# Side-chain substitutions in a minibinder against a Gemmatimonadota BIG2 domain-containing protein

The surface covered by the binder was a stretch of β-strands and adjoining loops on a BIG2 domain-containing protein from a Gemmatimonadota bacterium. It mixed aromatic rings and prolines with small polar side chains and an arginine, and the two helices of the 66-residue minibinder lay against it. Structures and effects alike were computed from models of the interface, not measured.

Target sequence: MRRLSAAALLFTAACFGSLSSDPSPSGPILPEGPTTATPPPPAAPTLGPIRTLTVSAPGTLMIGGNAQVAVTARDAEGRVVPISRGQYDVFASPASVATLSDGLLLTGVSAGFVTIQAYMRDGSATTSKPVRIAP

Starting binder: SKLEELLKELLAIRRNMAEMEEIYREMRRRFAGKPGAKQMLENYRASMREVRRQYAEMLAEYLAAA

Each mutant was built on the current lead, initially the starting binder, and compared with it. Residues numbered above 66 belong to the target; lower numbers belong to the binder unless stated otherwise.

## 1. Position 16

Substituting Asn16 to Leu, in the first helix, made computed binding go down sharply. Asn16 had rested against Gly112 and Phe113 and hydrogen-bonded to the Phe113 backbone, whereas the mutant could not be placed reliably. Leucine is similar in size but lacks the amide, suggesting that this bond anchored the helix.

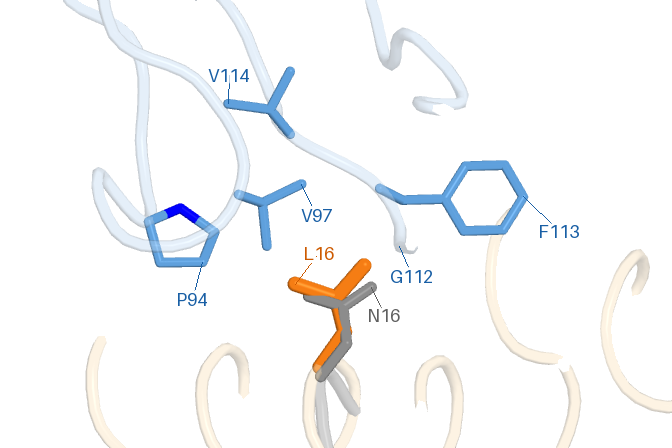
Asn16 to Leu, overlaid on the earlier pose near target Gly112 and Phe113, with the old side chain gray, the new one orange and target residues blue. The close-ups each come from a single predicted structure, whose polar contacts are dashed; the discussion ignores those that don't recur across predictions.

## 2. Position 12

Ala12 to Gln was predicted to be tolerated, with no clear gain. Alanine had sat against Ala111, which the longer glutamine only grazed. This first-helix contact seemed to contribute little.

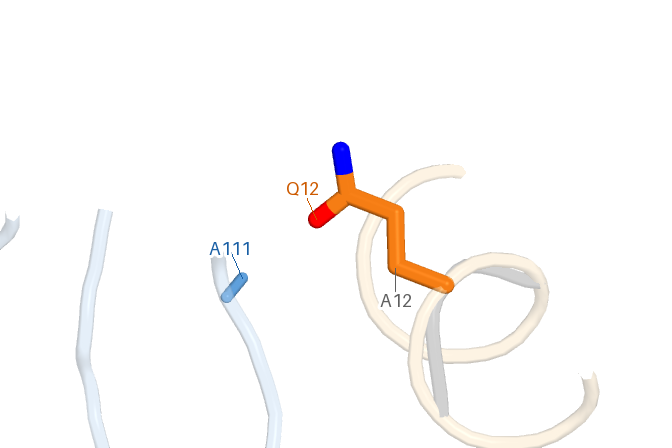
Ala12 to Gln beside target Ala111, with the old binder overlaid on the new pose.

## 3. Positions 13 and 51

Ile13 to Leu with Val51 to Ile ranked far worse. The original residues, one from each helix, had both touched Phe113, and the mutant yielded no trustworthy complex. The fit around this ring may have been too exact even for conservative changes, although neither substitution was isolated.

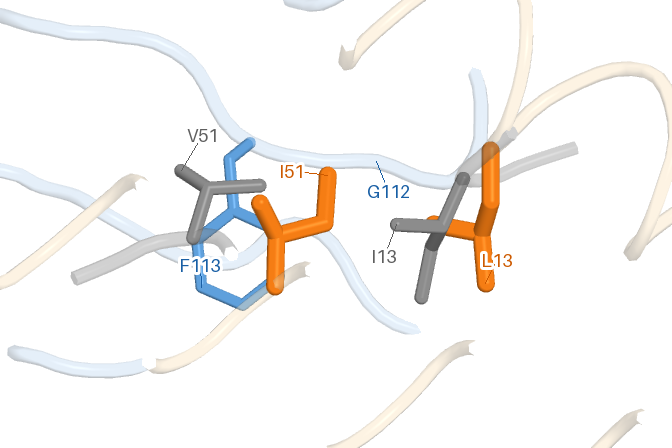
Ile13 to Leu and Val51 to Ile, with target Gly112 and Phe113.

## 4. Position 40

Met40 to Phe, in the second helix, was expected to enhance affinity, and the mutant became the current lead. Methionine had contacted Tyr119 and made a backbone hydrogen bond to Gln117. Phenylalanine lay against Phe91, Gln117 and Tyr119, while Met58 gained contact with Arg132. A rigid ring probably covered this partly aromatic patch better than a flexible chain.

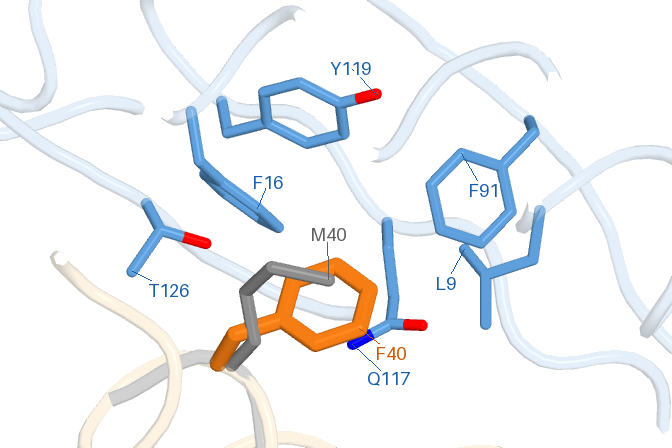
Met40 to Phe near target Phe91, Gln117, Tyr119 and Thr126, with the old binder overlaid on the new pose.

## 5. Position 31

Phe31 to Trp left computed binding about level. Phenylalanine had lacked a consistent partner, but the larger indole reached Tyr119 from the first helix. Met27 also met Phe91, while Met58 lost Arg132. The added contacts brought no net benefit, and Phe31 was retained.

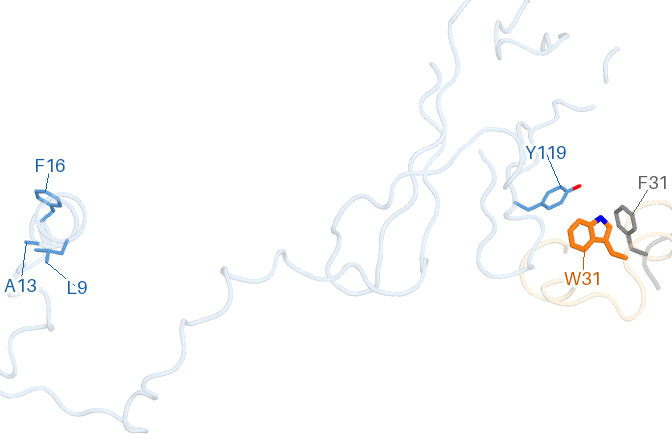
Phe31 to Trp, with the target's Leu9, Ala13, Phe16 and Tyr119.

## 6. Position 9

Glu9 to Asp was predicted to be severely damaging. Like glutamate, aspartate formed a salt bridge with Arg132 and touched Pro135, but the binder moved on the target. The contacts alone did not explain the loss; possibly the shorter side chain kept them only by displacing the first helix.

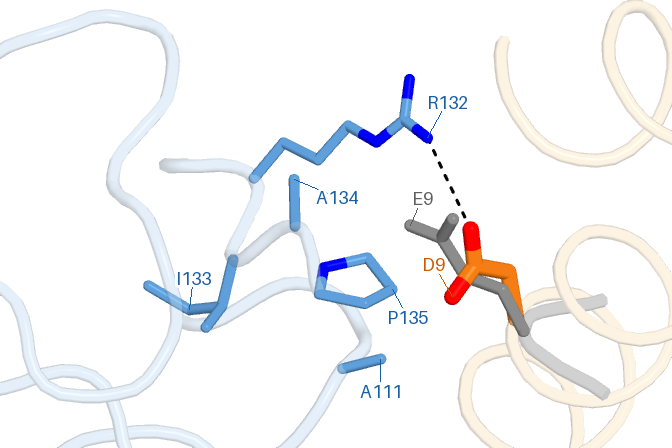
Glu9 to Asp, with target Ala111 and Arg132 through Pro135.

## 7. Position 22

With Glu22 to Lys, the design ranked about the same. The charge reversal removed a salt bridge to the target's Arg3, left lysine without a regular partner and altered the binder's placement. That bridge, outside the main site, appeared dispensable.

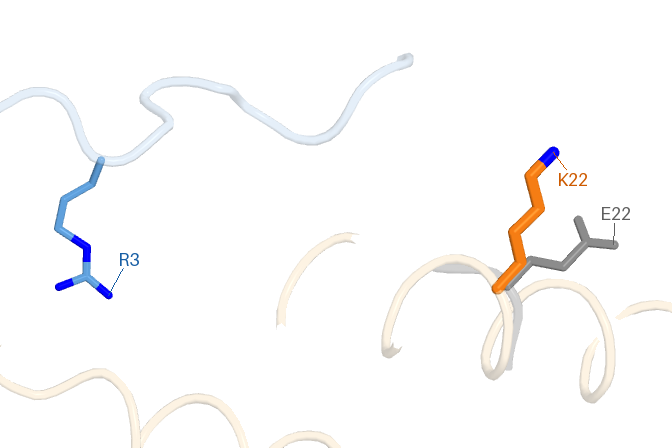
Glu22 to Lys, with the target's Arg3.

## 8. Position 54

Computed binding fell steeply with Gln54 to Met. Glutamine had contacted Phe113 from the second helix; methionine touched both Phe113 and Pro130, and the binder repositioned. The extra nonpolar contact may have come at the expense of the overall fit, though the cause was unclear.

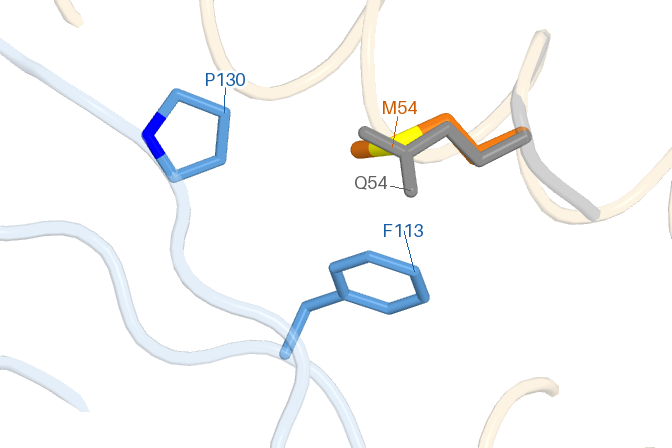
Gln54 to Met, with target Phe113 and Pro130.

## 9. Position 26

Glu26 to Gln was predicted to be neutral. Neither side chain engaged the target persistently, which probably explained why removing this first-helix charge mattered so little.

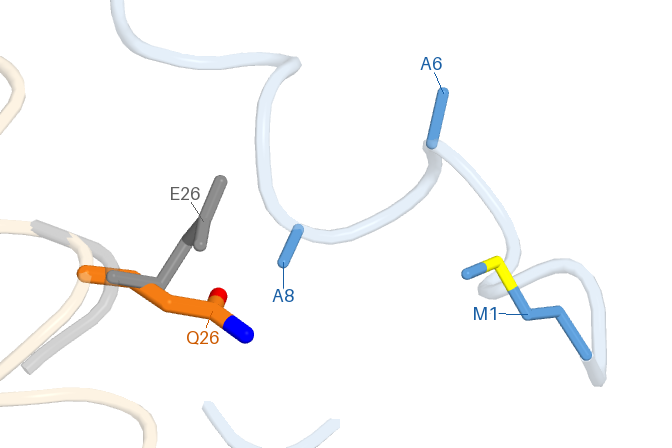
Glu26 to Gln, with the target's Met1, Ala6 and Ala8.

## 10. Position 9

Glu9 to Tyr was expected to reduce affinity. Tyrosine gave up the Arg132 salt bridge, lay against Ala111, Ala134 and Pro135, and hydrogen-bonded to the Ile133 backbone. Ala12 meanwhile lost Ala111. The broader contact apparently did not compensate for leaving the arginine unpaired.

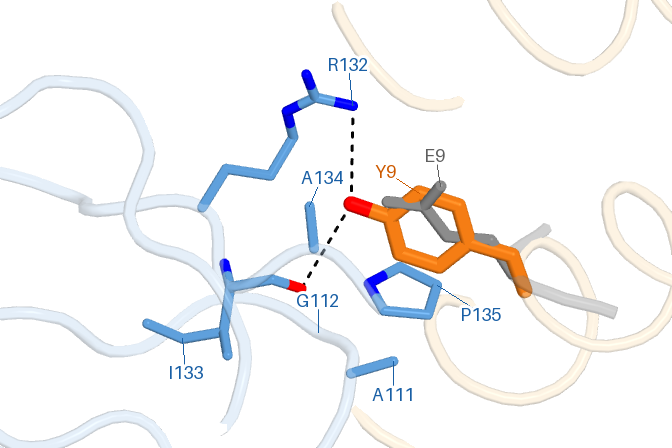
Glu9 to Tyr, with target Ala111, Gly112 and Arg132 through Pro135.

## 11. Position 44

Tyr44 to Pro ranked better and was carried forward. Tyrosine had touched Thr115, whereas proline touched Gln117, and the binder settled differently. Ser47 left Thr115 to hydrogen-bond with Ser128 and contact Pro130, Asn43 reached Thr126, and Ala12 lost Ala111. Proline usually disrupts a helix, so the gain may have reflected the reseating of the second helix more than proline's own contact.

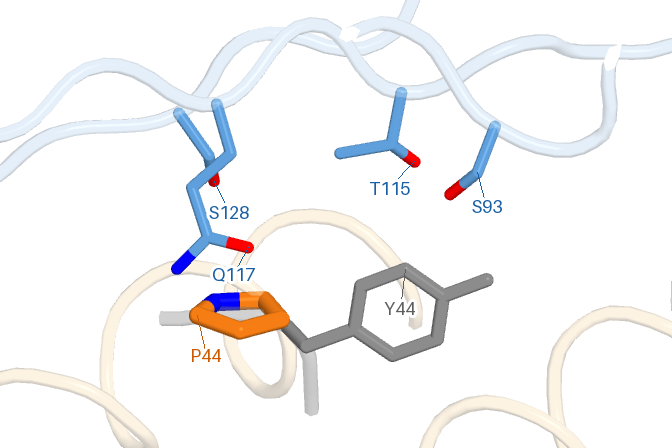
Tyr44 to Pro, with target Ser93, Thr115, Gln117 and Ser128.

## 12. Positions 23 and 44

Computed binding went down when Ile23 to His was combined with Pro44 to Tyr. Isoleucine had lain against Pro94, while histidine merely brushed Ser93 and Gln117. Tyr44 contacted Thr115 and Gln117, and Ser47 bonded to the Ser128 backbone. However, Glu19 lost Pro94, and the backbone hydrogen bonds from Phe40 to Gln117 and Asn43 to Ser128 disappeared. Uncovering Pro94 was a plausible cause, but the substitutions were not separated.

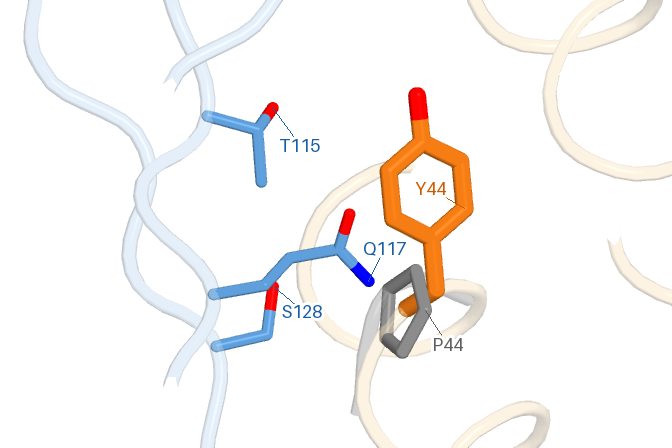
Pro44 to Tyr, with target Thr115, Gln117 and Ser128.

## 13. Positions 27 and 47

Met27 to Ile together with Ser47 to Tyr was predicted to be highly damaging. Met27 had touched Phe91, and Ser47 had hydrogen-bonded to Ser128 beside Pro130; the mutant had no dependable binding arrangement. Tyrosine may have been too bulky for the serine's place, although the β-branched isoleucine could also have contributed.

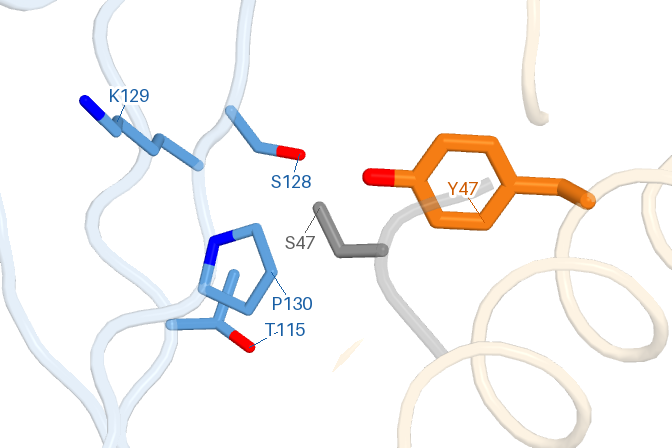
Ser47 to Tyr, overlaid on the earlier pose near target Thr115, Ser128, Lys129 and Pro130.

## 14. Positions 20 and 44

Met20 to Leu with Pro44 to Tyr made computed binding go up, and this mutant became the current lead. Met20 had contacted Phe113, whereas leucine only skimmed Ser93, Pro94, Phe113 and Thr115. Tyr44 again spanned Thr115 and Gln117. Phe40 gained Thr126 and Ser47 bonded to the Ser128 backbone, while Asn43 lost its Thr126 contact and both Phe40 and Asn43 lost their backbone hydrogen bonds.

Since the same reversion had accompanied a loss in mutant 12, its partner substitution seemed decisive. Leucine may have fitted better beside the intact Ile23, though its light contacts offered little explanation.

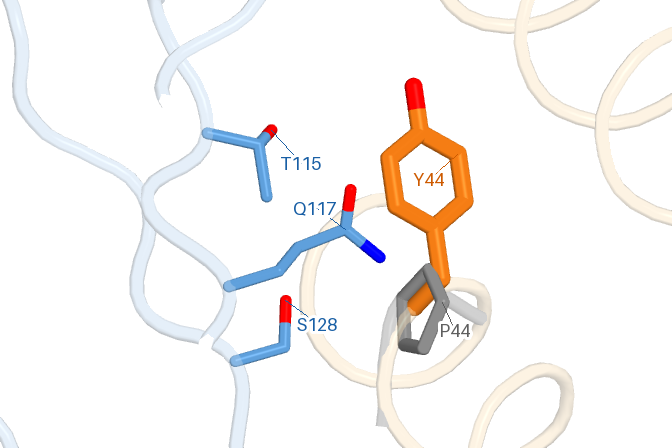
Pro44 to Tyr, shown with target Thr115, Gln117 and Ser128.

## 15. Position 50

Glu50 to Phe ranked worse. The ring kept glutamate's contact with Pro130 and added Phe113, but Ser47 lost its bond to the Ser128 backbone and Val51 lost Pro130. Bulk here apparently displaced neighbours on the second helix.

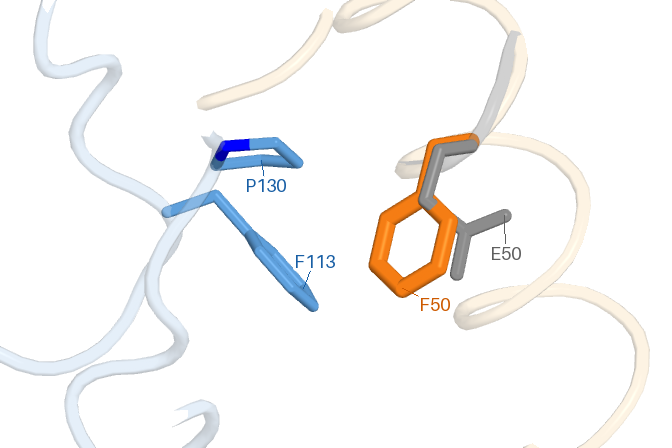
Glu50 to Phe near target Phe113 and Pro130, with the old binder overlaid on the new pose.

## 16. Positions 27 and 40

Met27 to Leu with Phe40 to Tyr was predicted to be tolerated, without displacing the current lead. Residue 27 had only glancing contact with Gln117 in either form. Tyr40 preserved the contacts with Gln117, Tyr119 and Thr126 and added a hydrogen bond to Gln117. The ring, more than the hydroxyl, seemed to matter.

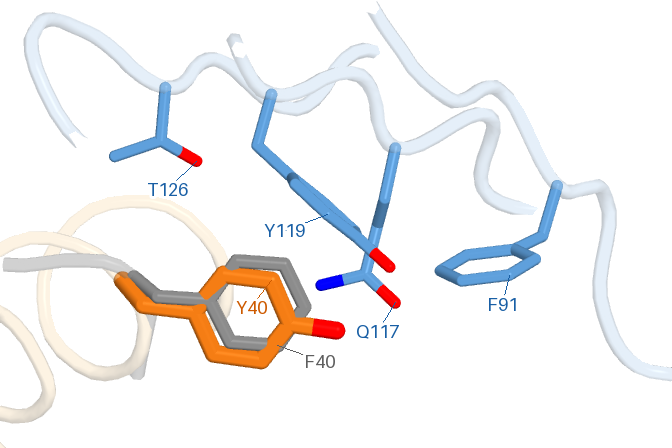
Phe40 to Tyr, with target Phe91, Gln117, Tyr119 and Thr126.

## 17. Position 16

Asn16 to Phe was expected to reduce affinity greatly. As with leucine, no credible complex emerged. Neither hydrophobic side chain could reproduce asparagine's hydrogen bond to the Phe113 backbone, strengthening the inference that this position needed a compact polar group.

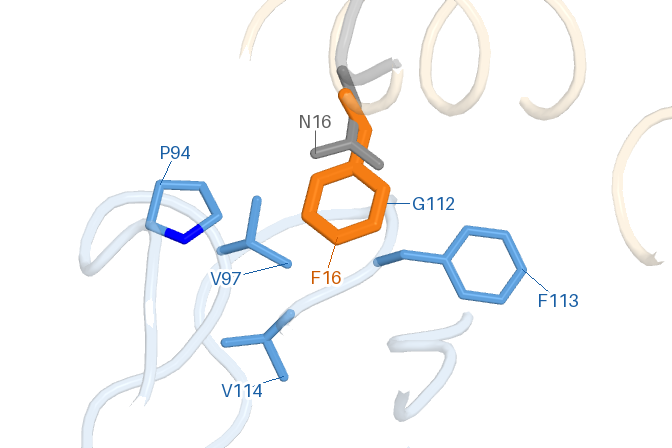
Asn16 to Phe, overlaid on the earlier pose near target Pro94, Val97, Gly112, Phe113 and Val114.

## 18. Positions 19 and 20

Computed binding hardly changed with Glu19 to Phe and Leu20 to Phe, and neither was kept. Neither ring engaged the target steadily, so Glu19's Pro94 contact and Ser96 hydrogen bond vanished, along with Leu20's light contacts. Gln39 also lost Thr126. In possible compensation, Ala12 regained Ala111, and Pro35 touched Asp122 and made a backbone hydrogen bond to Tyr119.

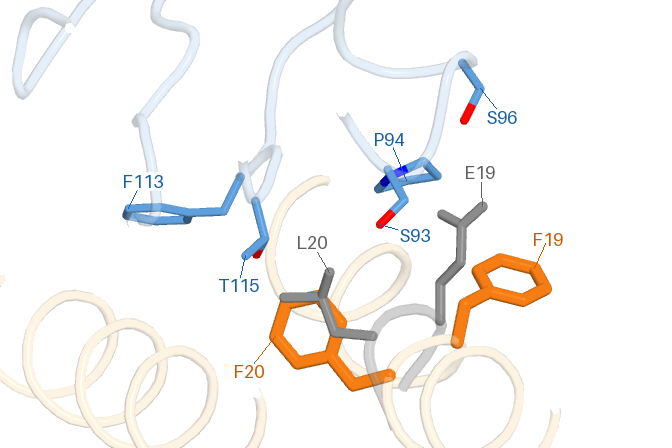
Glu19 to Phe and Leu20 to Phe, with target Ser93, Pro94, Ser96, Phe113 and Thr115.

## 19. Position 9

Glu9 to Tyr ranked about level with the current lead and was not adopted. Tyrosine again replaced the salt bridge with contacts to Ala111, Ala134, Pro135 and the Ile133 backbone. This time the binder shifted, and both Tyr9 and Gln54 hydrogen-bonded to Arg132. Giving the arginine new polar partners may have avoided the loss seen in mutant 10.

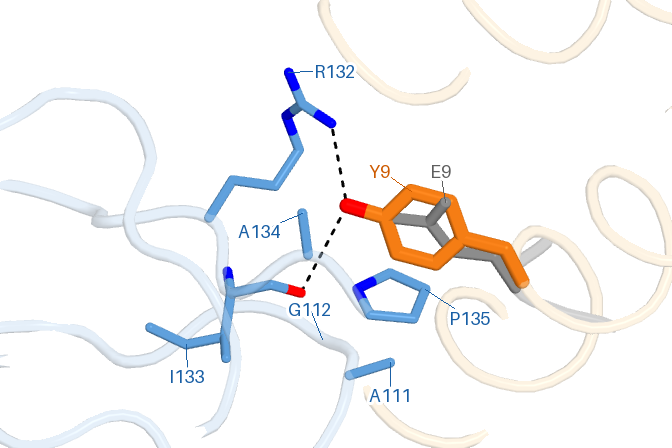
Glu9 to Tyr, shown with target Ala111, Gly112 and Arg132 through Pro135.

## The final design and the target's preferences

Mutant 14 was the best design overall. It differed from the starting binder only by Met20 to Leu and Met40 to Phe, ranked far better, and had a confidently predicted interface.

Final binder: SKLEELLKELLAIRRNMAELEEIYREMRRRFAGKPGAKQFLENYRASMREVRRQYAEMLAEYLAAA

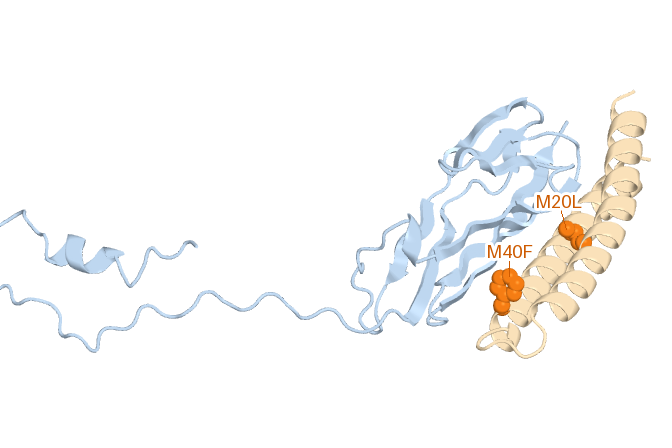
The final complex, with the target pale blue, the binder pale orange and the side chains that differ from the start as orange spheres.

The predictions favored a close fit around target Phe113, with Asn16 bonding to its backbone and Ile13, Val51 and Gln54 against the residue. They also favored an aromatic ring at position 40 over Gln117, Tyr119 and Thr126, and glutamate at position 9 to pair with Arg132. Evidence from paired substitutions, and therefore less certain, supported leucine at 20, isoleucine at 23 against Pro94, and a small hydroxyl at 47 beside Ser128. Position 44 accepted tyrosine or proline depending on context, while 12, 22, 26 and 31 tolerated the changes tried.

The predictions argued against hydrophobic residues at 16, aspartate at 9, methionine at 54, phenylalanine at 50, and changing 13 and 51 together. Added contacts appeared to help only when they preserved the fit of the rest of the interface.